# Nanobody design review: an Enterobacteriaceae tetratricopeptide repeat protein

The target is a tetratricopeptide repeat protein from Enterobacteriaceae.

Target sequence: CWTKGTRSVMLDTAVKDCTRAIELSEDTSGPLDSRAMVWFRLGRFEDALADLDAVLAAEPGQAASRFLRAVVLQQLRRDAEAASELKIARRITPSV

Starting nanobody, numbered sequentially along the chain: EVQLVESGGGLVQAGGSLRLSCVASGIITDDSFLAWYRQPPGNERDWVATIFQGITLYADSVKGRFTVSRDNAKNTLYLQMNSLEPEDTATYYCWDFFKEIWGQGTLVTVSS

Computed backbone of the complex, before any changes:
């Protein structure tokens, strides 16, 4: 779903694909990240935040999810929480 | 498949300005999740700025001096660096959070 979502800009289809992948997957972190991004594009910021919270509960060290969470919090006008998230995110250097 | 190539680095006097470019071999859109990082000599890579759908985030040390932007038509990410200080000396890298790829880096040296 994440790969399909990034290769195709079909938001409704992407939400359904990510939701299906979450239902079928043993590791839900990737599909949850992808669905959070689609929710964000749809302006569904609370839904995006919930998916990101689930990712970060399982994988606290995911830099992309941390930065996206900070973006979502800014859109919700929760600037102090966004600033706190950025402090955490900046300490995480993406590996590869 | 996708590559990121940074350019625009060089030697600059303190107080000066530079504009870095990061050209992607693939397509950049508003949905791209892109960032600039920098690695000072002998230190770890440190986050500089992030851009997603026109929303920008900056490290406190560069806020007000650096501006990240994106030109989707040119598949290019930019970093405008003003009021440069010697502490800004580093190799600057662009990063794509979704594709999980780094560029090769471009060196910026700020002399006093």
């Amino acid at each position: 779903c994440w790969t399909k979502g990034t290769r195709s800009v079909m938001l409704d289809t992407a939400v359904k694909d990510c939701t299906r992948a979450i239902e079928l997957s043993e590791d839900t972190s990737g599909p949850l990240d992808s669905r959070a991004m689609v929710w964000f594009r749809l302006g569904r910021f609370e839904d995006a935040l919930a998916d990101l919270d689930a990712v970060l509960a399982a994988e606290p060290g995911q830099a992309a999810s941390r930065f996206l969470r900070a973006v979502v919090l800014q859109q919700l006008r929760r600037d102090a929480e966004a600033a706190s998230e950025l402090k955490i995110a900046r300490r995480i250097t993406p590996s590869v | 498949e996708v590559q990121l190539v940074e350019s625009g680095g060089g030697l600059v006097q303190a107080g000066g300005s530079l504009r870095l470019s990061c050209v992607a071999s693939g397509i950049i859109t508003d949905d791209s999740f892109l960032a600039w990082y920098r690695q000072p000599p002998g230190n770890e890579r440190d986050w500089v700025a992030t851009i997603f759908q026109g929303i920008t985030l900056y490290a406190d040390s560069v806020k007000g001096r650096f501006t990240v932007s994106r030109d989707n038509a040119k598949n290019t990410l930019y970093l405008q660096m003003n009021s440069l200080e010697p502490e800004d000396t580093a190799t600057y890298y662009c990063w794509d959070f979704f594709k999980e790829i780094w560029g090769q880096g471009t060196l910026v040296t700020v002399s006093s």

All structures and changes in binding described here are computed, and none has been checked by experiment.

## CDR2 and the helical face

The first variant pairs Phe52Trp with Ile55Phe and probably binds less tightly than the starting design, as modelled. Originally, both CDR2 residues touch target Phe40, with Phe52 also against Leu68 and Ile55 against Val71 and Gln75. The variant docks differently, putting Trp52 on target Phe67 and Ala89, and Phe55 on Ala63, Ala64 and Phe67. Enlarging both at once may not suit the original fit. The starting design remains the template, the best design so far and the basis for the next variant.

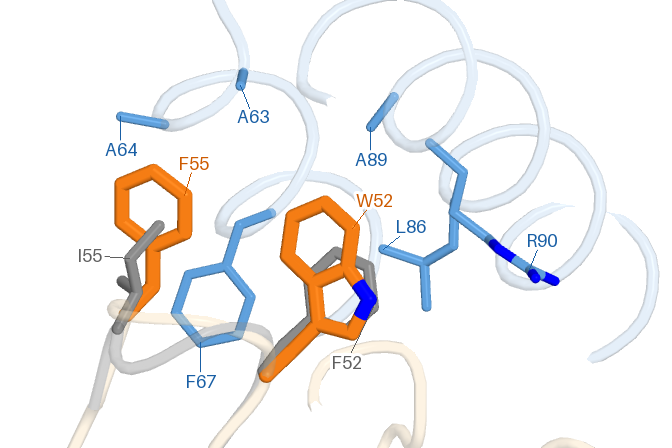
Phe52Trp and Ile55Phe near target Ala63, Ala64, Phe67 and Ala89, with the old binder laid onto the new pose, old side chains gray, new ones orange and target residues blue. These views use one predicted model apiece and draw its polar contacts as dashes; the text follows the consensus of the predictions, so the two can differ.

Relative to the template, Phe52Trp with Trp95Tyr makes a better predicted binder. Trp52 keeps target Phe40 and Leu68 and adds Met37 and Val71, plausibly because its larger ring covers more of this hydrophobic patch. In CDR3, Tyr95 holds target Pro94 but gives up Val96. The gain cannot be assigned to either mutation alone, and both enter the template.

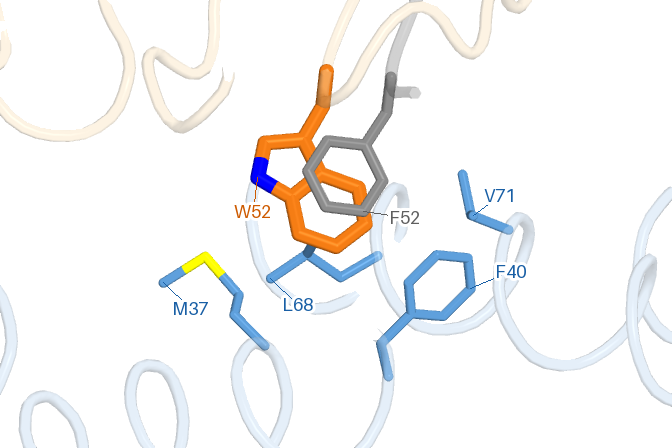
Phe52Trp with target Met37, Phe40, Leu68 and Val71.

## CDR1 and the surface around target Phe67

The combination of Phe33Val, Ile55Leu and Phe98Tyr is predicted to roughly preserve affinity. Where Phe33 lies against target Ala64, Phe67 and Leu68, the shorter valine only grazes Ala64 and Leu68. Leu55 keeps isoleucine's contacts with target Phe40 and Val71. Tyr98 retains target Trp2 and Met37, adds Ala64 and hydrogen-bonds to Asp33. Losses and gains may cancel, and the template is unchanged.

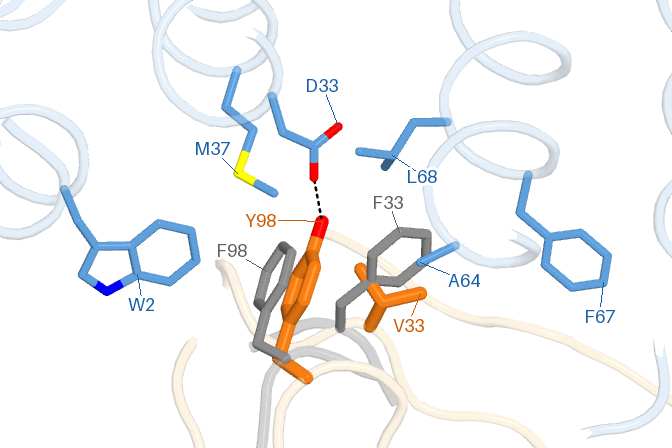
Phe98Tyr and Phe33Val with target Trp2, Asp33, Met37, Ala64, Phe67 and Leu68.

Phe33Met alone probably tightens binding, according to the prediction. Methionine touches the same target residues as phenylalanine, Ala64, Phe67 and Leu68, so its own contacts do not explain the gain. Its flexible chain may let neighbours settle: binder Thr50 now reaches target Phe67 and binder Phe97 reaches Pro94, although binder Phe98 leaves Trp2. Met33 joins the template.

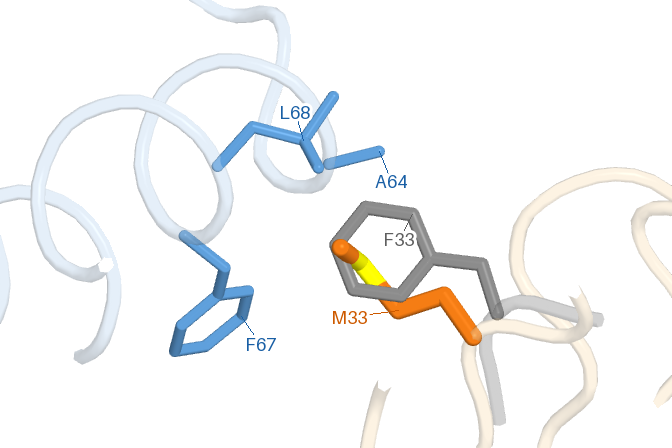
Phe33Met with target Ala64, Phe67 and Leu68.

## CDR2 along target Val71 and Leu86

Against this template, Ile55Leu, Leu57Pro and Tyr95Asp together make a far poorer predicted binder. In the template, Ile55 meets target Phe40 and Val71, Leu57 spans Phe67, Val71 and Leu86, and Tyr95 rests on Pro94. The variant cannot be placed reliably, so its contacts are unknown. Proline may distort the backbone, and aspartate puts a charge where a ring met a nonpolar surface. None of these mutations is kept.

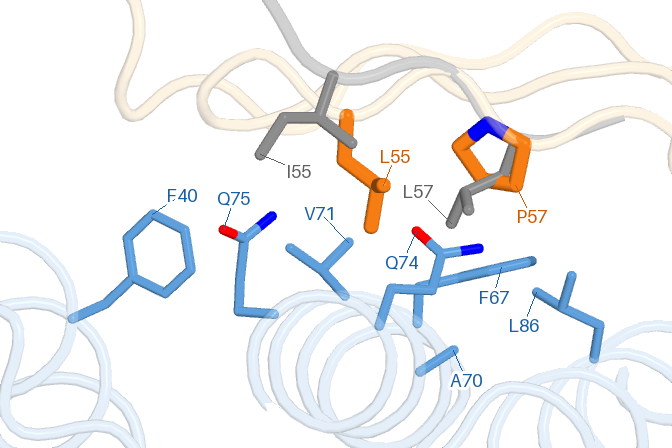
Ile55Leu and Leu57Pro, with the variant laid onto the earlier pose beside target Phe40, Phe67, Val71 and Leu86.

Ile55Val with Leu57Lys is predicted to reduce affinity sharply. Again no trustworthy docking emerges. Valine shortens the side chain facing target Phe40 and Val71, while lysine brings a charge to the nonpolar surface of Phe67, Val71 and Leu86. Burying that charge would be costly, though the two effects are not separated. The template stands.

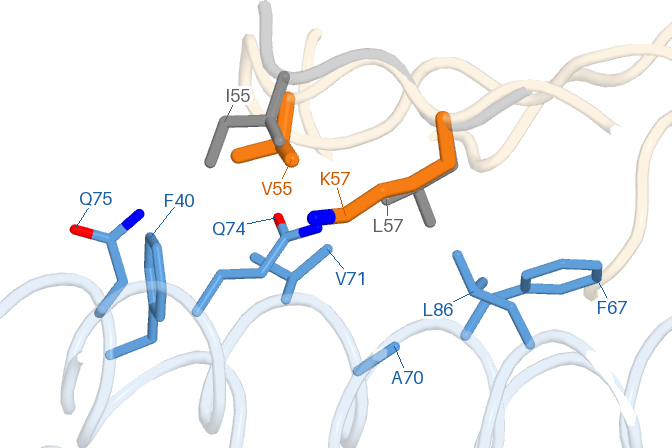
Leu57Lys and Ile55Val, with the variant laid onto the earlier pose beside target Phe40, Phe67, Val71 and Leu86.

## The Arg41 edge and the hydrophobic centre

With Asp31Glu, modelled binding is probably about as tight as before. Both acids touch target Trp2 and Thr6 and form a salt bridge with Arg41, and the longer glutamate also lies against that arginine. This edge seems to accept either length, and the template keeps Asp31.

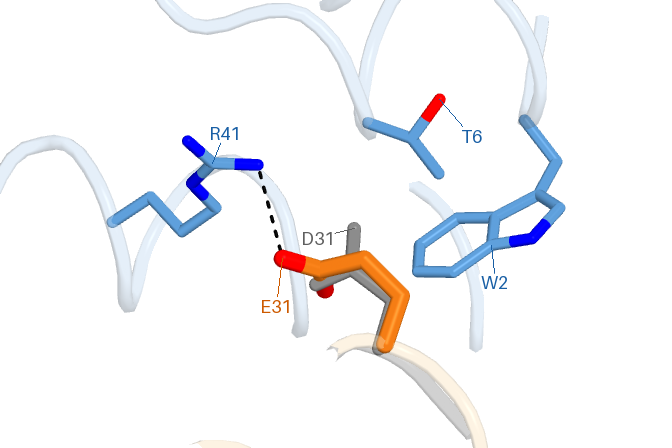
Asp31Glu with target Trp2, Thr6 and Arg41.

Leu57Phe with Phe98Leu gives a poorer predicted binder than the template. Phe57 keeps target Phe67, Val71 and Leu86, while Leu98 keeps Met37 and adds Trp2. Elsewhere, binder Ile55 loses target Phe40, the salt bridge to target Arg90 passes from binder Asp46 to Asp60, and binder Tyr37 gains a hydrogen bond to the backbone of target Ile92. The contacts offer no clear cause, though the rearrangement suggests a less comfortable fit. Both mutations are dropped.

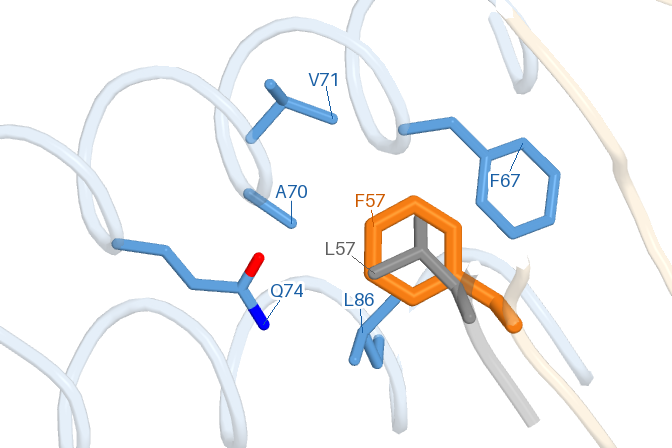
Leu57Phe with target Phe67, Val71 and Leu86.

Asp31Ile, Thr50Asp and Ile55Thr together are expected to lower affinity greatly. The pose shifts, and Ile31 trades target Trp2, Thr6 and the Arg41 salt bridge for Phe40. Asp50 leaves target Phe67 and pairs with Arg90, which binder Asp46 releases. Thr55 has no lasting contact, and binder Met33 loses target Ala64 and Leu68. A new salt bridge apparently cannot make up for the disrupted packing, and the template stays.

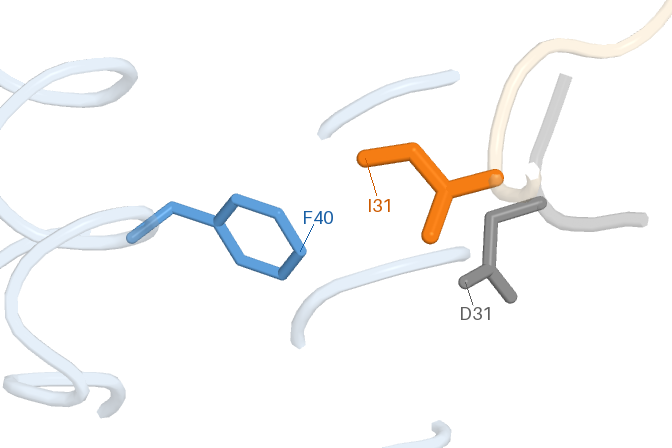
Asp31Ile with target Phe40, the old binder laid onto the new pose.

Trp52Leu probably leaves predicted binding about as tight as the template's. Leucine keeps target Met37 and Phe40 but lets go of Leu68 and Val71, while binder Gln53 picks up Phe40. A smaller hydrophobic side chain thus seems adequate here, which cautions against crediting tryptophan alone for the earlier gain. The template retains Trp52.

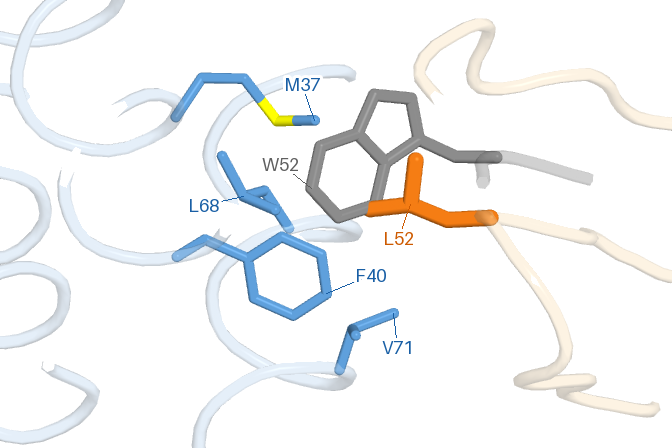
Trp52Leu with target Met37, Phe40, Leu68 and Val71.

Relative to the template, Trp52Phe with Leu57Ala makes a much poorer predicted binder. Phe52 maintains tryptophan's contacts with target Met37, Phe40, Leu68 and Val71. Ala57, however, reaches only Leu86, losing Phe67 and Val71, and the salt bridge from binder Asp46 to target Arg90 disappears. Since position 52 tolerates leucine, the truncation at 57 is the likelier cause. Neither mutation is adopted.

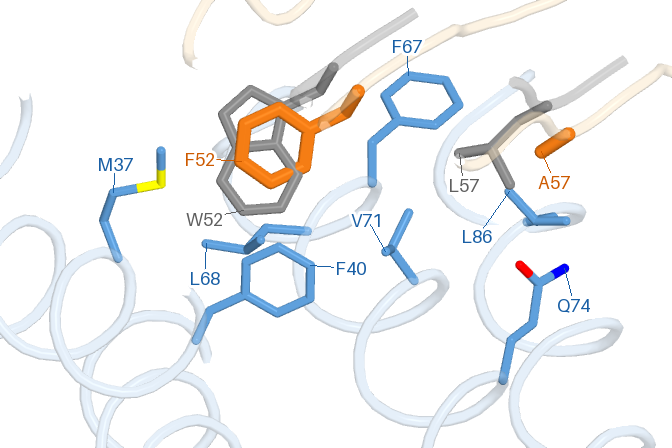
Trp52Phe and Leu57Ala with target Met37, Phe40, Phe67, Leu68, Val71 and Leu86.

Combining Met33Phe with Trp52Phe and Leu57Ala is also predicted to reduce affinity steeply from the template. Phe33 covers target Ala64, Phe67 and Leu68 as methionine does, Phe52 loses Val71, and Ala57 again touches only Leu86. Restoring the starting phenylalanines at 33 and 52 does not appear to compensate for the missing leucine. The template is unchanged.

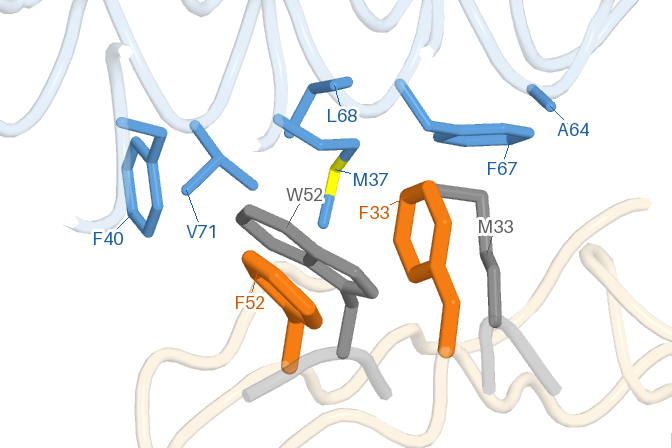
Trp52Phe and Met33Phe with target Met37, Phe40, Ala64, Phe67, Leu68 and Val71.

## CDR3 and the flanking loops

Ile55Leu, Thr56Pro and Phe98Tyr together probably strengthen binding in the model. Leu55 stays on target Phe40 and Val71. Pro56 brushes target Gln74, where threonine has no stable contact, and neighbouring Leu57 gains target Ala70. Tyr98 extends from target Met37 to Trp2 and Ala64. Proline may steady CDR2 while tyrosine broadens the CDR3 contact, but no variant isolates either effect. All three mutations enter the template.

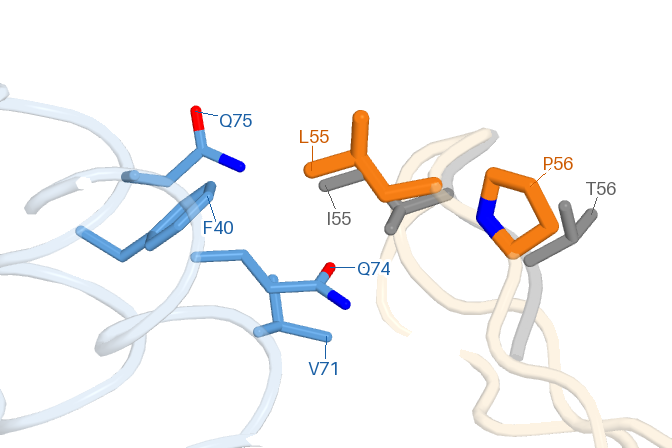
Ile55Leu and Thr56Pro with target Phe40, Val71, Gln74 and Gln75.

Compared with this new template, Asp31Leu with Phe97Ala makes a far weaker predicted binder. The nanobody adopts another pose, in which Leu31 has no persistent contact in place of aspartate's with target Trp2 and Thr6. Phe97 bridges target Ala64, Phe67 and Pro94, whereas Ala97 reaches only Phe67. Losing that ring plausibly removes an anchor, though the lost acid may matter too. Both mutations are discarded.

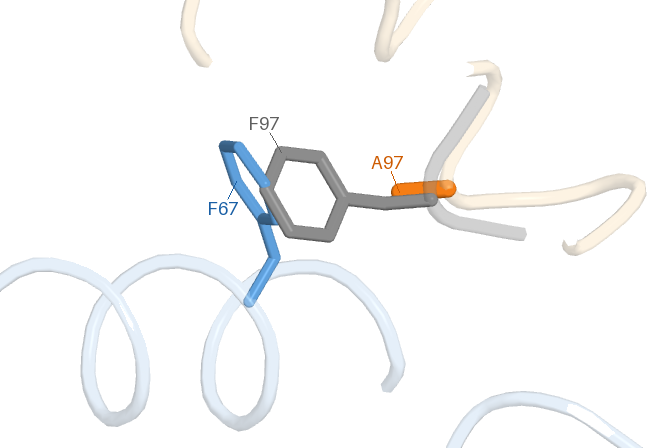
Phe97Ala with target Phe67, the old binder laid onto the new pose.

Leu55Tyr with Phe97Tyr is predicted to leave affinity about level. Tyr55 keeps target Phe40 and Val71 and adds Gln75, while Tyr97 preserves the contacts with Ala64, Phe67 and Pro94. Binder Tyr98 also gains a hydrogen bond to target Asp33. Both sites seem able to hold a tyrosine, but the extra contacts bring no evident benefit, and the template stays.

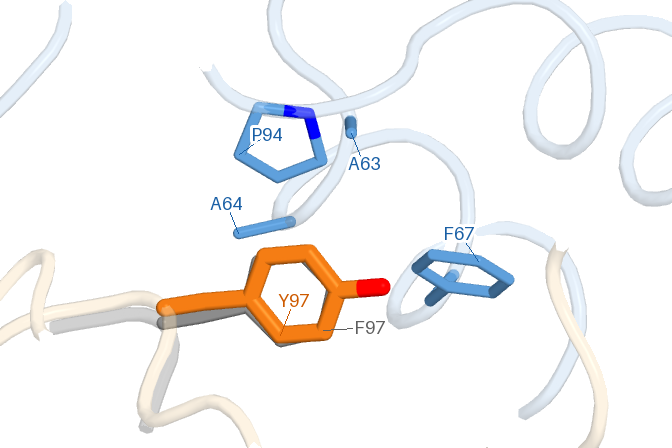
Phe97Tyr with target Ala63, Ala64, Phe67 and Pro94.

Thr29Ser probably leaves computed binding essentially as tight. Neither side chain makes sustained contact with the target, which fits the neutral result, although binder Tyr98 slips off target Ala64. The template keeps Thr29.

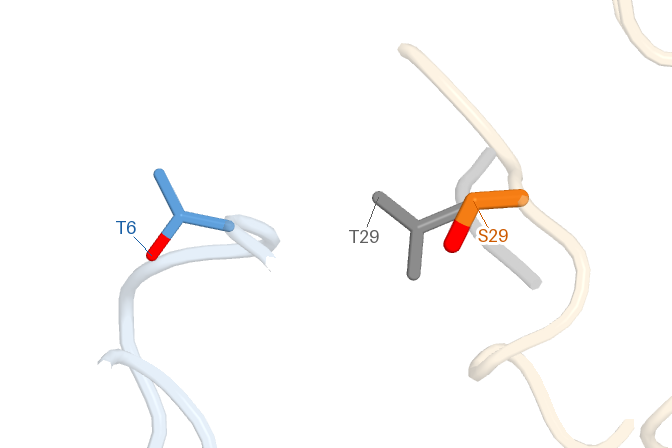
Thr29Ser near target Thr6.

## What the target wants from a binder

The best design overall carries Phe33Met, Phe52Trp, Ile55Leu, Thr56Pro, Trp95Tyr and Phe98Tyr. It is predicted to bind far better than the starting nanobody, with a confidently modelled interface.

Final sequence: EVQLVESGGGLVQAGGSLRLSCVASGIITDDSMLAWYRQPPGNERDWVATIWQGLPLYADSVKGRFTVSRDNAKNTLYLQMNSLEPEDTATYYCYDFYKEIWGQGTLVTVSS

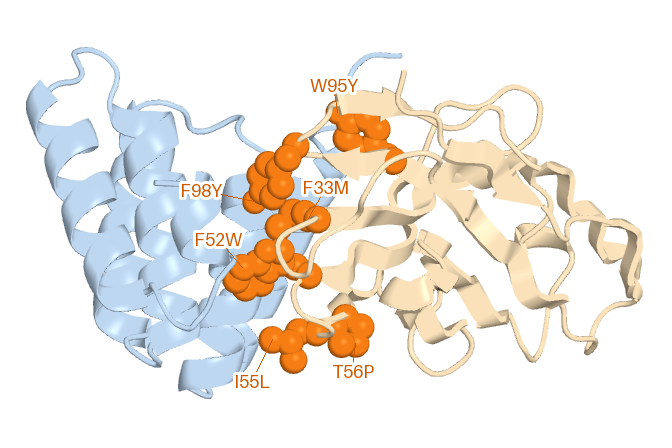
The whole final complex, with the target pale blue, the binder pale orange and side chains that differ from the start as orange spheres.

The predictions favor hydrophobic coverage of the target's helical face, centred on Phe67 and running from Met37 and Phe40 to Val71 and Leu86. Binder position 57 appears the most demanding: every variant replacing its leucine is predicted to bind worse, although each also carries other mutations. Methionine at 33, over target Ala64, Phe67 and Leu68, is the only predicted gain traced to a single mutation. Position 52 accepts tryptophan or leucine, and 55 suits leucine or isoleucine and can tolerate tyrosine, with proline beside it at 56 in the best design.

In CDR3, the predictions favor an aromatic ring at 97 between target Phe67 and Pro94, with tyrosines at 95 on Pro94 and at 98 by Trp2 and Met37. At the edge, an acid at 31 fits near target Trp2 and Thr6, though the best design lacks the Arg41 salt bridge. The framework contributes as well, through untested positions: Trp47 lies on target Phe67, Leu86 and Arg90, Asp46 pairs with Arg90, and Tyr37, Arg45 and Trp102 meet the target loop from Thr93 to Val96.

The changes to avoid, all inferred from combined mutations, are charges at 50, 57 or 95, proline at 57, alanine at 57 or 97, small side chains at 55, and a hydrophobic replacement for the acid at 31.